A nanobody against antibiotic biosynthesis monooxygenase from Kutzneria sp. CA-103260

Target sequence: MSNGAVIIISVTTTLADRSDRDRLAELLTASRVETLKEPGVVEYKITADFRDPRVLHSLEIYRDEAGLRAHAEAPHLRAVLAATSTMDIKMDATAWTGDTEPFDLSSFLV

Starting nanobody, numbered sequentially along the chain: QVQLVESGGGLVQPGRSLRLSCAASGYTSSIILMAWYRQAPGKQRELVASIYLGLSKIYADSVKGRFTISRDNGKNTVYLQMNSLKPEDTAVYYCNVNRTDYWGQGTQVTVSS

The predicted pose of the binder on its target:
Amino acid sequence: MSNGAVIIISVTTTLADRSDRDRLAELLTASRVETLKEPGVVEYKITADFRDPRVLHSLEIYRDEAGLRAHAEAPHLRAVLAATSTMDIKMDATAWTGDTEPFDLSSFLV
Amino acid sequence: QVQLVESGGGLVQPGRSLRLSCAASGYTSSIILMAWYRQAPGKQRELVASIYLGLSKIYADSVKGRFTISRDNGKNTVYLQMNSLKPEDTAVYYCNVNRTDYWGQGTQVTVSS
Repeated sequence: MSNGAVIIISVTTTLADRSDRDRLAELLTASRVETLKEPGVVEYKITADFRDPRVLHSLEIYRDEAGLRAHAEAPHLRAVLAATSTMDIKMDATAWTGDTEPFDLSSFLV
Repeated sequence: QVQLVESGGGLVQPGRSLRLSCAASGYTSSIILMAWYRQAPGKQRELVASIYLGLSKIYADSVKGRFTISRDNGKNTVYLQMNSLKPEDTAVYYCNVNRTDYWGQGTQVTVSS
């Protein structure tokens, strides 16, 4: 039925302190403007952690592998990677695939 | 546990080439960014090259056009092809994954006539 699966990537990023976290958040927010123009991007959310001021969370959803590949090659992503190359950053990432159709919650409520 | 094993270094004459490899194992999260750094004695560790998901590549200005980073699809192995080596490239080279604080022993590259 589906021609493929969406790709979901969750990244937790820990920086040295709040100042560095806020700087990365600014860079990602600017980059997000261009990222949302990519036809293969379904979602690109960046949030600050509620309790740890050093931490950002990202949720990325791509329509398919081609969408992820296009983002991985994007100049605006490359610019963020270059701008942060000397920052103390730790990234913890998990990826999943999911159906291109939303899960029907009514089927869960039997 | 995480392991990073760098290899391929050596002593070479200026103008020659070397190919570095790094195998990453024991990593429980997805590896989205792989990179090579280098550190010469008394200097800070500096980024040489990085590769995002095997595709997007960043290079330090000092190595552009001479070095190439690559990653095997489906493997947690990153490579650095170093052409036209100069004495200024002499350093211990380290690989890194996902910008973590973990560093292996590195591999020494020495470029000397």

All structures and effects described here came from computation, and none was measured in an experiment.

The first variant changed the binder's Ser56 to Arg in CDR2, and predicted affinity fell. The serine had hydrogen-bonded to the target's Arg78 and to the backbone of Ala72, both in helices. The variant could not be placed reliably, but a long, positive side chain probably fitted poorly so near Arg78. The starting design remained the template, the best design so far.

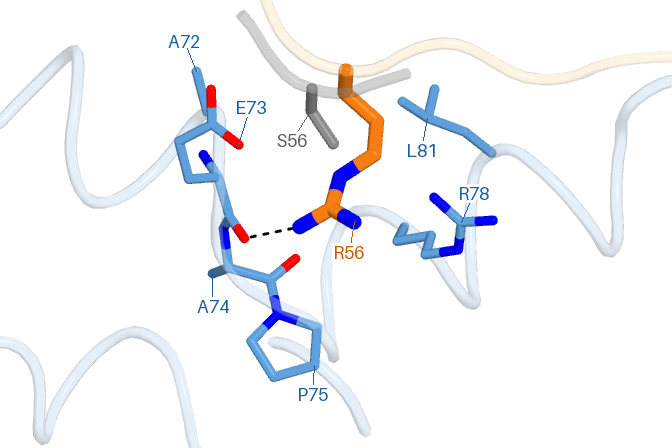
Ser56 to Arg near the target's Ala72 and Arg78, with the old side chain in gray, the new one in orange and target residues in blue. In every panel, a dashed line is a polar contact in that particular model; only those that persist from model to model count as bonds in the text.

Ser29 to Gly and Ser30 to Thr, both in CDR1, gave a variant that ranked better. Gly29 gave up the serine's hydrogen bond to the target's Asp92 and only grazed Ala93. Thr30 kept the backbone-to-backbone bond with Ala93, reached along that strand to Thr94 and Ala95, and bonded to the Ala95 backbone. This extension may have outweighed the loss, though neither change was tried alone. Both entered the template.

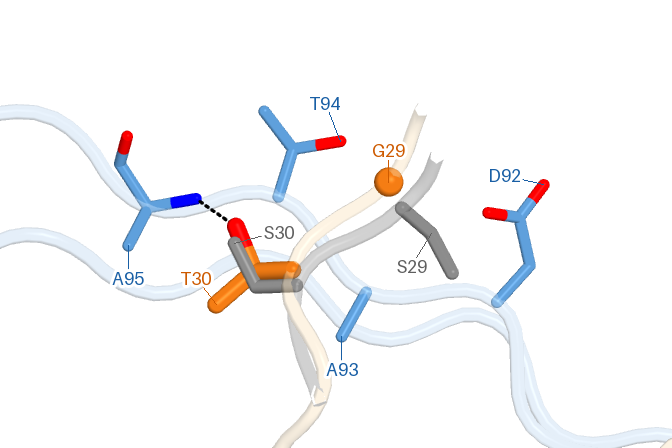
Ser29 to Gly and Ser30 to Thr beside target residues Asp92 to Ala95.

With Tyr52 to Lys and Leu53 to Asn in CDR2, predicted binding was far weaker. Tyr52 had rested against the target's Ala72, Leu77 and Leu81, and Leu53 against Leu68 and Ala72. No dependable arrangement emerged, plausibly because charged and polar groups now faced a hydrophobic surface.

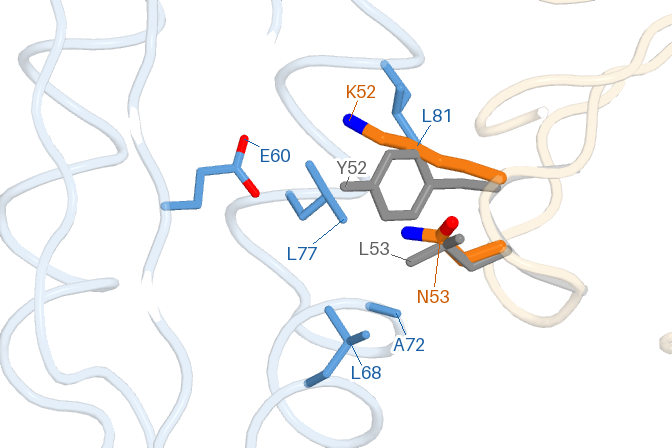
Tyr52 to Lys and Leu53 to Asn, laid onto the earlier pose, with the target's Leu68, Ala72, Leu77 and Leu81.

Ser56 to Thr left predicted affinity about the same. Threonine kept the hydrogen bond to the target's Ala72 backbone and traded the one to Arg78 for close contact with Arg78 and Leu81. The exchange appeared even, and the template kept its serine.

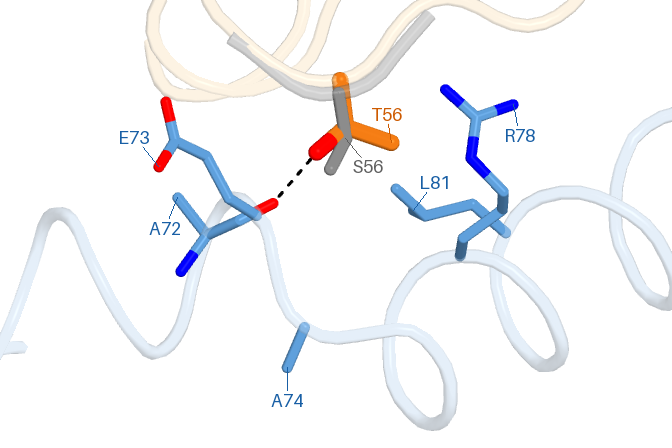
Ser56 to Thr among the target's Ala72, Arg78 and Leu81.

The next variant combined Tyr27 to Val in CDR1 with Tyr52 to Val and Leu55 to Glu in CDR2. It ranked far worse, and its position on the target was uncertain. Tyr27 had only brushed the target's Met91 and Asp92, whereas Leu55 had lain against Arg69, Ala72 and Glu73. Valine may have been too short to replace Tyr52, or the new glutamate may have been repelled by Glu73.

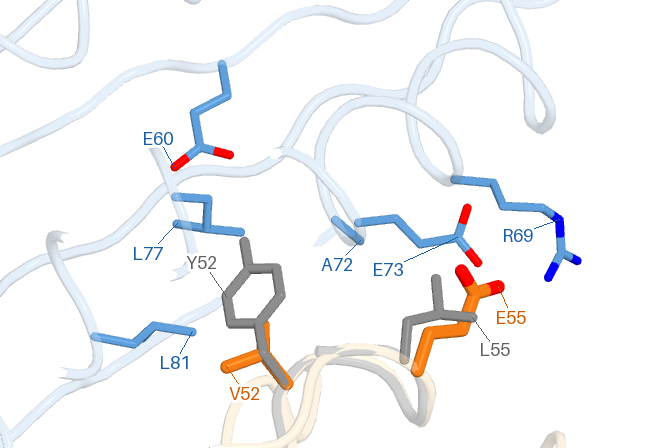
Tyr52 to Val and Leu55 to Glu, laid onto the earlier pose, with the target's Arg69, Glu73, Leu77 and Leu81.

Predicted affinity rose when Arg99 was changed to Lys in CDR3. Arginine had hydrogen-bonded to the backbone of the target's Thr84 and Met87 and touched Ser85 and Ile89. Lysine bonded to the backbone of the loop residues Ser85 and Met87 and stayed against Ile89. Its smaller charged tip perhaps suited the loop's carbonyls better. Lys99 was carried forward.

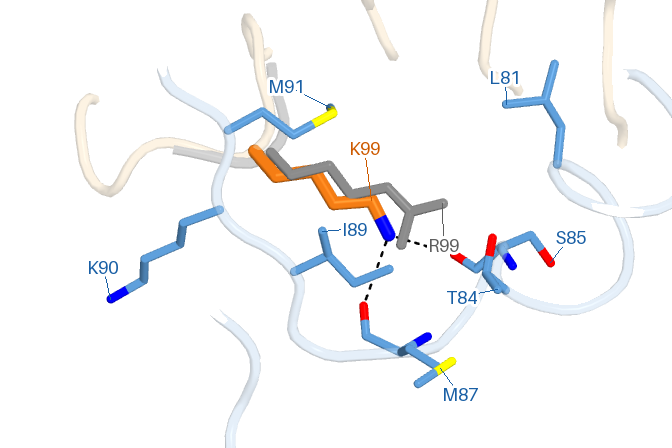
Arg99 to Lys beside the target's Thr84, Ser85, Met87 and Ile89.

Thr30 to Lys together with Ser56 to Glu was predicted to bind much more weakly. The changes removed the threonine lying along the target's Ala93 to Ala95 and the serine bonded to the Ala72 backbone. The complex could not be modelled with confidence, and either long, charged replacement could have been responsible.

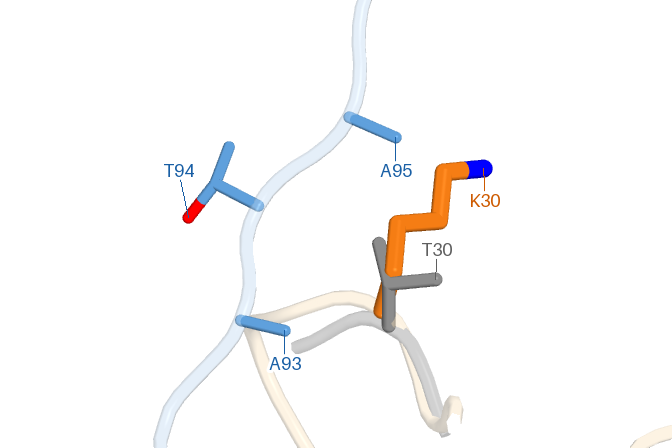
Thr30 to Lys next to the target's Ala93, Thr94 and Ala95.

A variant with Leu55 to Arg, Ser56 to Thr and Lys57 to Thr, all in CDR2, ranked worse. Arg55 formed a salt bridge with the target's Glu73 but sat near the like charge of Arg69. Thr56 added contact with Arg78 and Leu81, and Thr57 preserved the lysine's backbone hydrogen bond to Arg78. Nearby, the binder's Tyr52 lost the target's Ala72 and its Leu53 lost Leu68, so a loosened hold on that helix may have explained the decline.

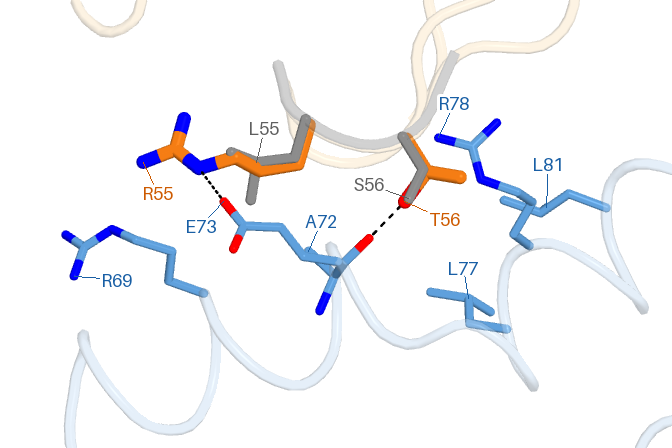
Leu55 to Arg and Ser56 to Thr with the target's Arg69, Ala72, Glu73 and Arg78.

Gly29 to Pro, Leu53 to Trp and Lys57 to Ser came next, and predicted affinity decreased sharply. Without a trustworthy structure, the cause stayed open. Tryptophan may have been too bulky for the place leucine had filled against the target's Leu68 and Ala72, and proline may have distorted CDR1. Lys57 had bonded to Arg78 through its backbone, which serine could in principle also do.

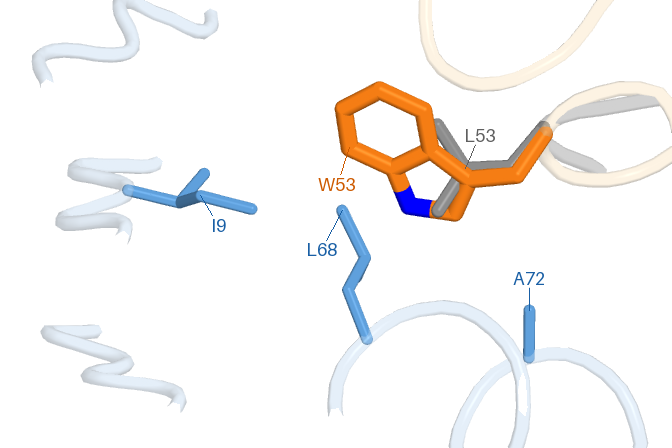
Leu53 to Trp near the target's Ile9, Leu68 and Ala72.

For Ile32 to Thr, Lys57 to Tyr and Asp101 to Glu, predicted binding was far weaker, and no clear binding mode was found. Ile32 in CDR1 had covered the target's Ala93, and Asp101 in CDR3 had formed a salt bridge with Lys90. Threonine offered less hydrophobic surface and glutamate moved the charge outward, but their effects could not be separated from that of Tyr57.

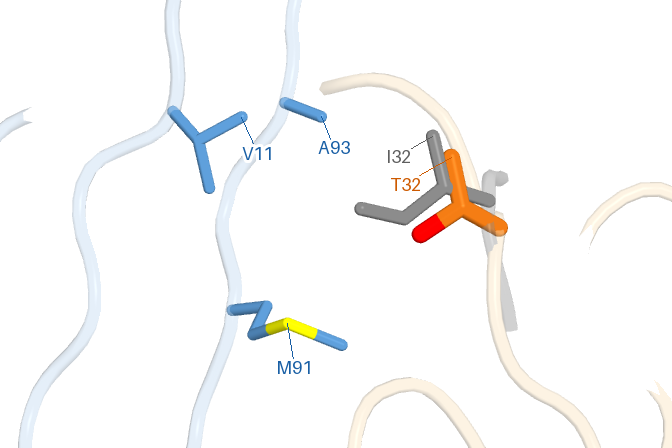
Ile32 to Thr beside the target's Val11, Met91 and Ala93.

Changing Tyr27 to Val, Tyr52 to Pro and Asp101 to Pro made the design rank far worse, again with no settled placement. Beyond Tyr27's faint contact with the target's Met91, the variant gave up the ring against Leu77 and Leu81 and the charge paired with Lys90. The prolines may also have strained their loops.

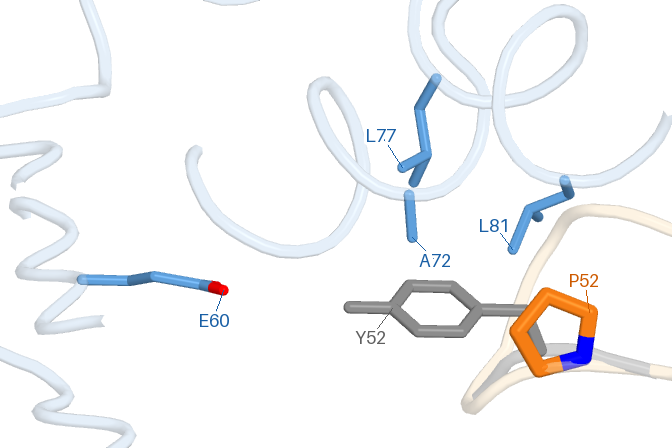
Tyr52 to Pro, laid onto the earlier pose, with the target's Ala72, Leu77 and Leu81.

Leu33 to Tyr in CDR1, with Tyr52 to Val and Leu55 to Pro, lowered predicted affinity greatly. Leu33 had touched the target's Met91, and the other two had covered the helical surface from Arg69 to Leu81. The new contacts could not be established. Shortening both CDR2 side chains was a plausible cause, as was adding a hydroxyl near Met91.

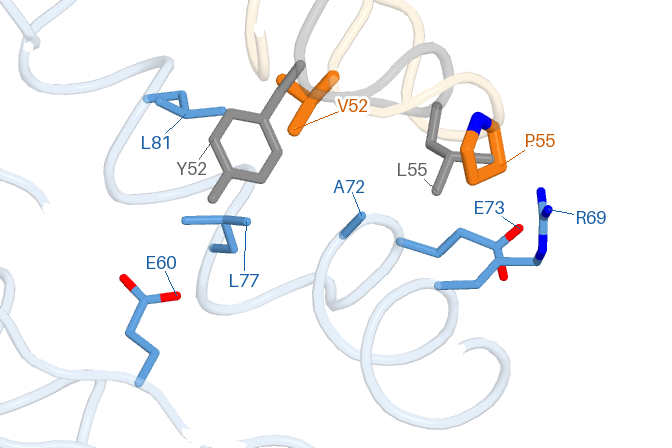
Tyr52 to Val and Leu55 to Pro facing the target's Arg69, Ala72, Leu77 and Leu81.

The variant carrying Leu33 to Phe, Leu55 to Arg and Ser56 to Thr was predicted to bind more tightly. Phe33 stayed against the target's Met91. As before, Arg55 paired with Glu73 close to Arg69, Thr56 reached Arg78 and Leu81, and the binder's Tyr52 lost Ala72. The same changes at 55 and 56 had ranked worse alongside Lys57 to Thr, so the difference lay in gaining Phe33, keeping Lys57, or both. All three changes joined the template.

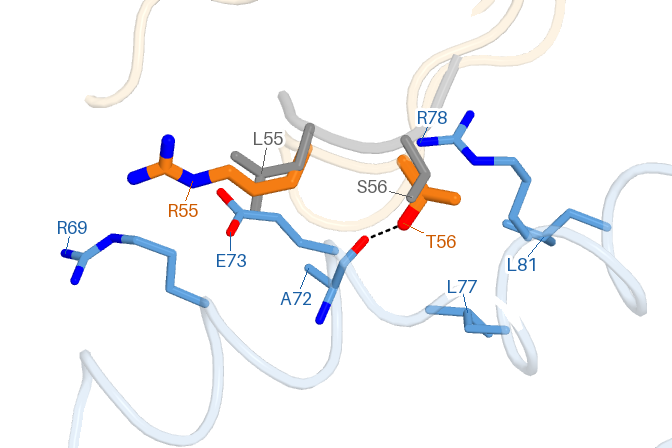
Leu55 to Arg and Ser56 to Thr against the target's Arg69, Glu73, Arg78 and Leu81.

After Arg55 to Ile, Ile58 to Leu and Thr100 to Asn, predicted affinity increased. Ile55 still lay against the target's Arg69, Ala72 and Glu73, with neither the salt bridge nor the like-charge pairing. Leu58 in CDR2 added Arg78 to its contacts with Leu81 and Ala82, while position 100 in CDR3 had no lasting contact before or after. The binder's Thr30 shifted its side-chain contact from Ala93 toward Ala95. Relieved repulsion and broader coverage may both have helped, and the three changes were kept.

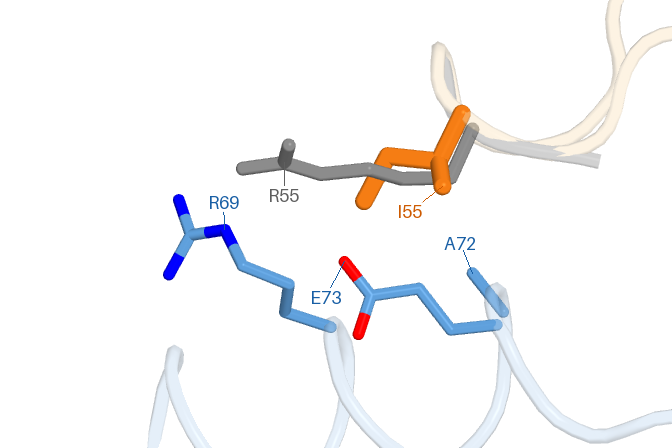
Arg55 to Ile with the target's Arg69, Ala72 and Glu73.

Ile55 to Leu, a return to the starting residue, ranked worse. Leucine touched the target's Arg69 and Ala72 but no longer Glu73. In this setting, branching nearer the backbone seemed to fit the helix better, and Ile55 stayed.

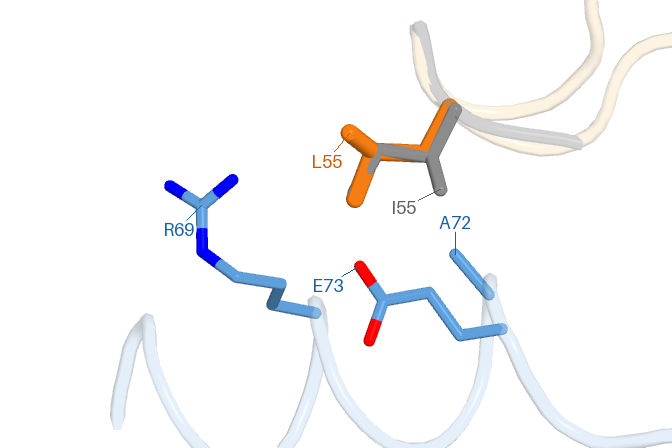
Ile55 to Leu beside the target's Arg69, Ala72 and Glu73.

With Thr56 to Asp, predicted affinity fell steeply. Aspartate gained a salt bridge with the target's Arg78 and remained against Leu81, but lost the hydrogen bond to the Ala72 backbone. A hydroxyl bonded to that backbone was apparently worth more than a charge pair, in line with the poor showing of the Arg and Glu variants here.

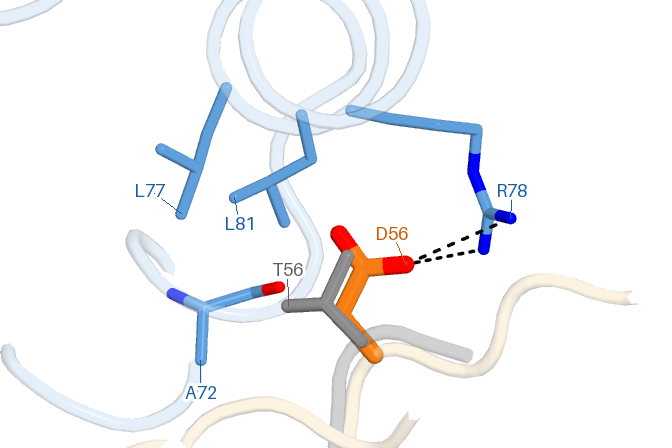
Thr56 to Asp among the target's Ala72, Arg78 and Leu81.

Tyr52 to Leu was predicted to bind more tightly. Leucine kept the contact with the target's Leu77 and gave up Leu81. The binder's Phe33 now reached Leu81 and its Thr56 reached Leu77, although Lys57 lost its backbone bond to Arg78. The smaller, still hydrophobic side chain probably let its neighbors close in, and it was retained.

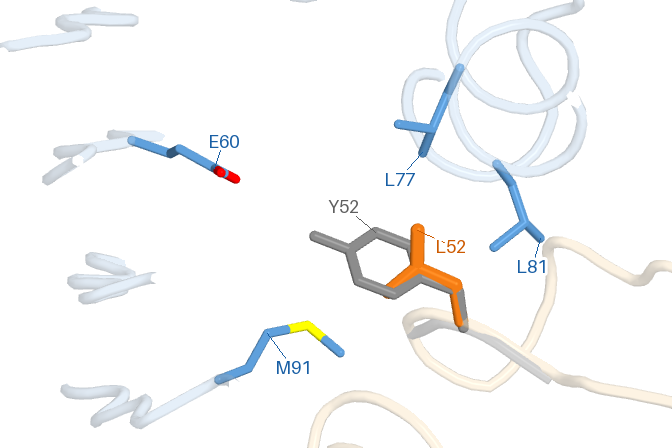
Tyr52 to Leu near the target's Leu77, Leu81 and Met91.

That variant was the best overall, ranking far better than the start with a confidently predicted interface. It carried Gly29, Thr30, Phe33, Leu52, Ile55, Thr56, Leu58, Lys99 and Asn100.

Final sequence: QVQLVESGGGLVQPGRSLRLSCAASGYTGTIIFMAWYRQAPGKQRELVASILLGITKLYADSVKGRFTISRDNGKNTVYLQMNSLKPEDTAVYYCNVNKNDYWGQGTQVTVSS

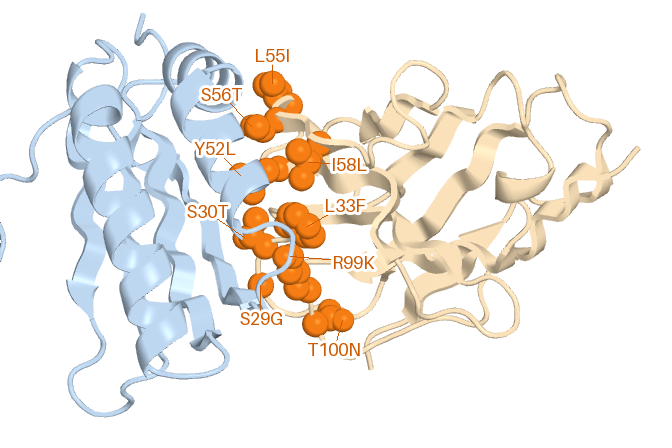
The final complex, with the target in pale blue, the binder in pale orange and side chains that differ from the start as orange spheres.

Against the target's helices, the predictions favored medium-sized hydrophobic side chains: the binder's Leu52 on Leu77, Leu53 on Leu68 and Ala72, Ile55 across Arg69, Ala72 and Glu73, and Leu58 on Leu81 and Ala82. Position 56 was best served by serine or threonine bonded to the Ala72 backbone, and Phe33 linked Leu81 to Met91.

Along the target's strand, they favored backbone pairing of the binder's Thr30 with Ala93 and Asn98 with Met91, hydrophobic Ile32 on Val11 and Ala93, lysine over arginine at 99 beside Ile89, and Asp101 opposite Lys90. The clearest thing to avoid was charge at 56, even with a salt bridge on offer. Prolines at the interface, a charged or very short residue at 52, and a polar or bulky one at 53 also fared badly, though only in combination with other changes.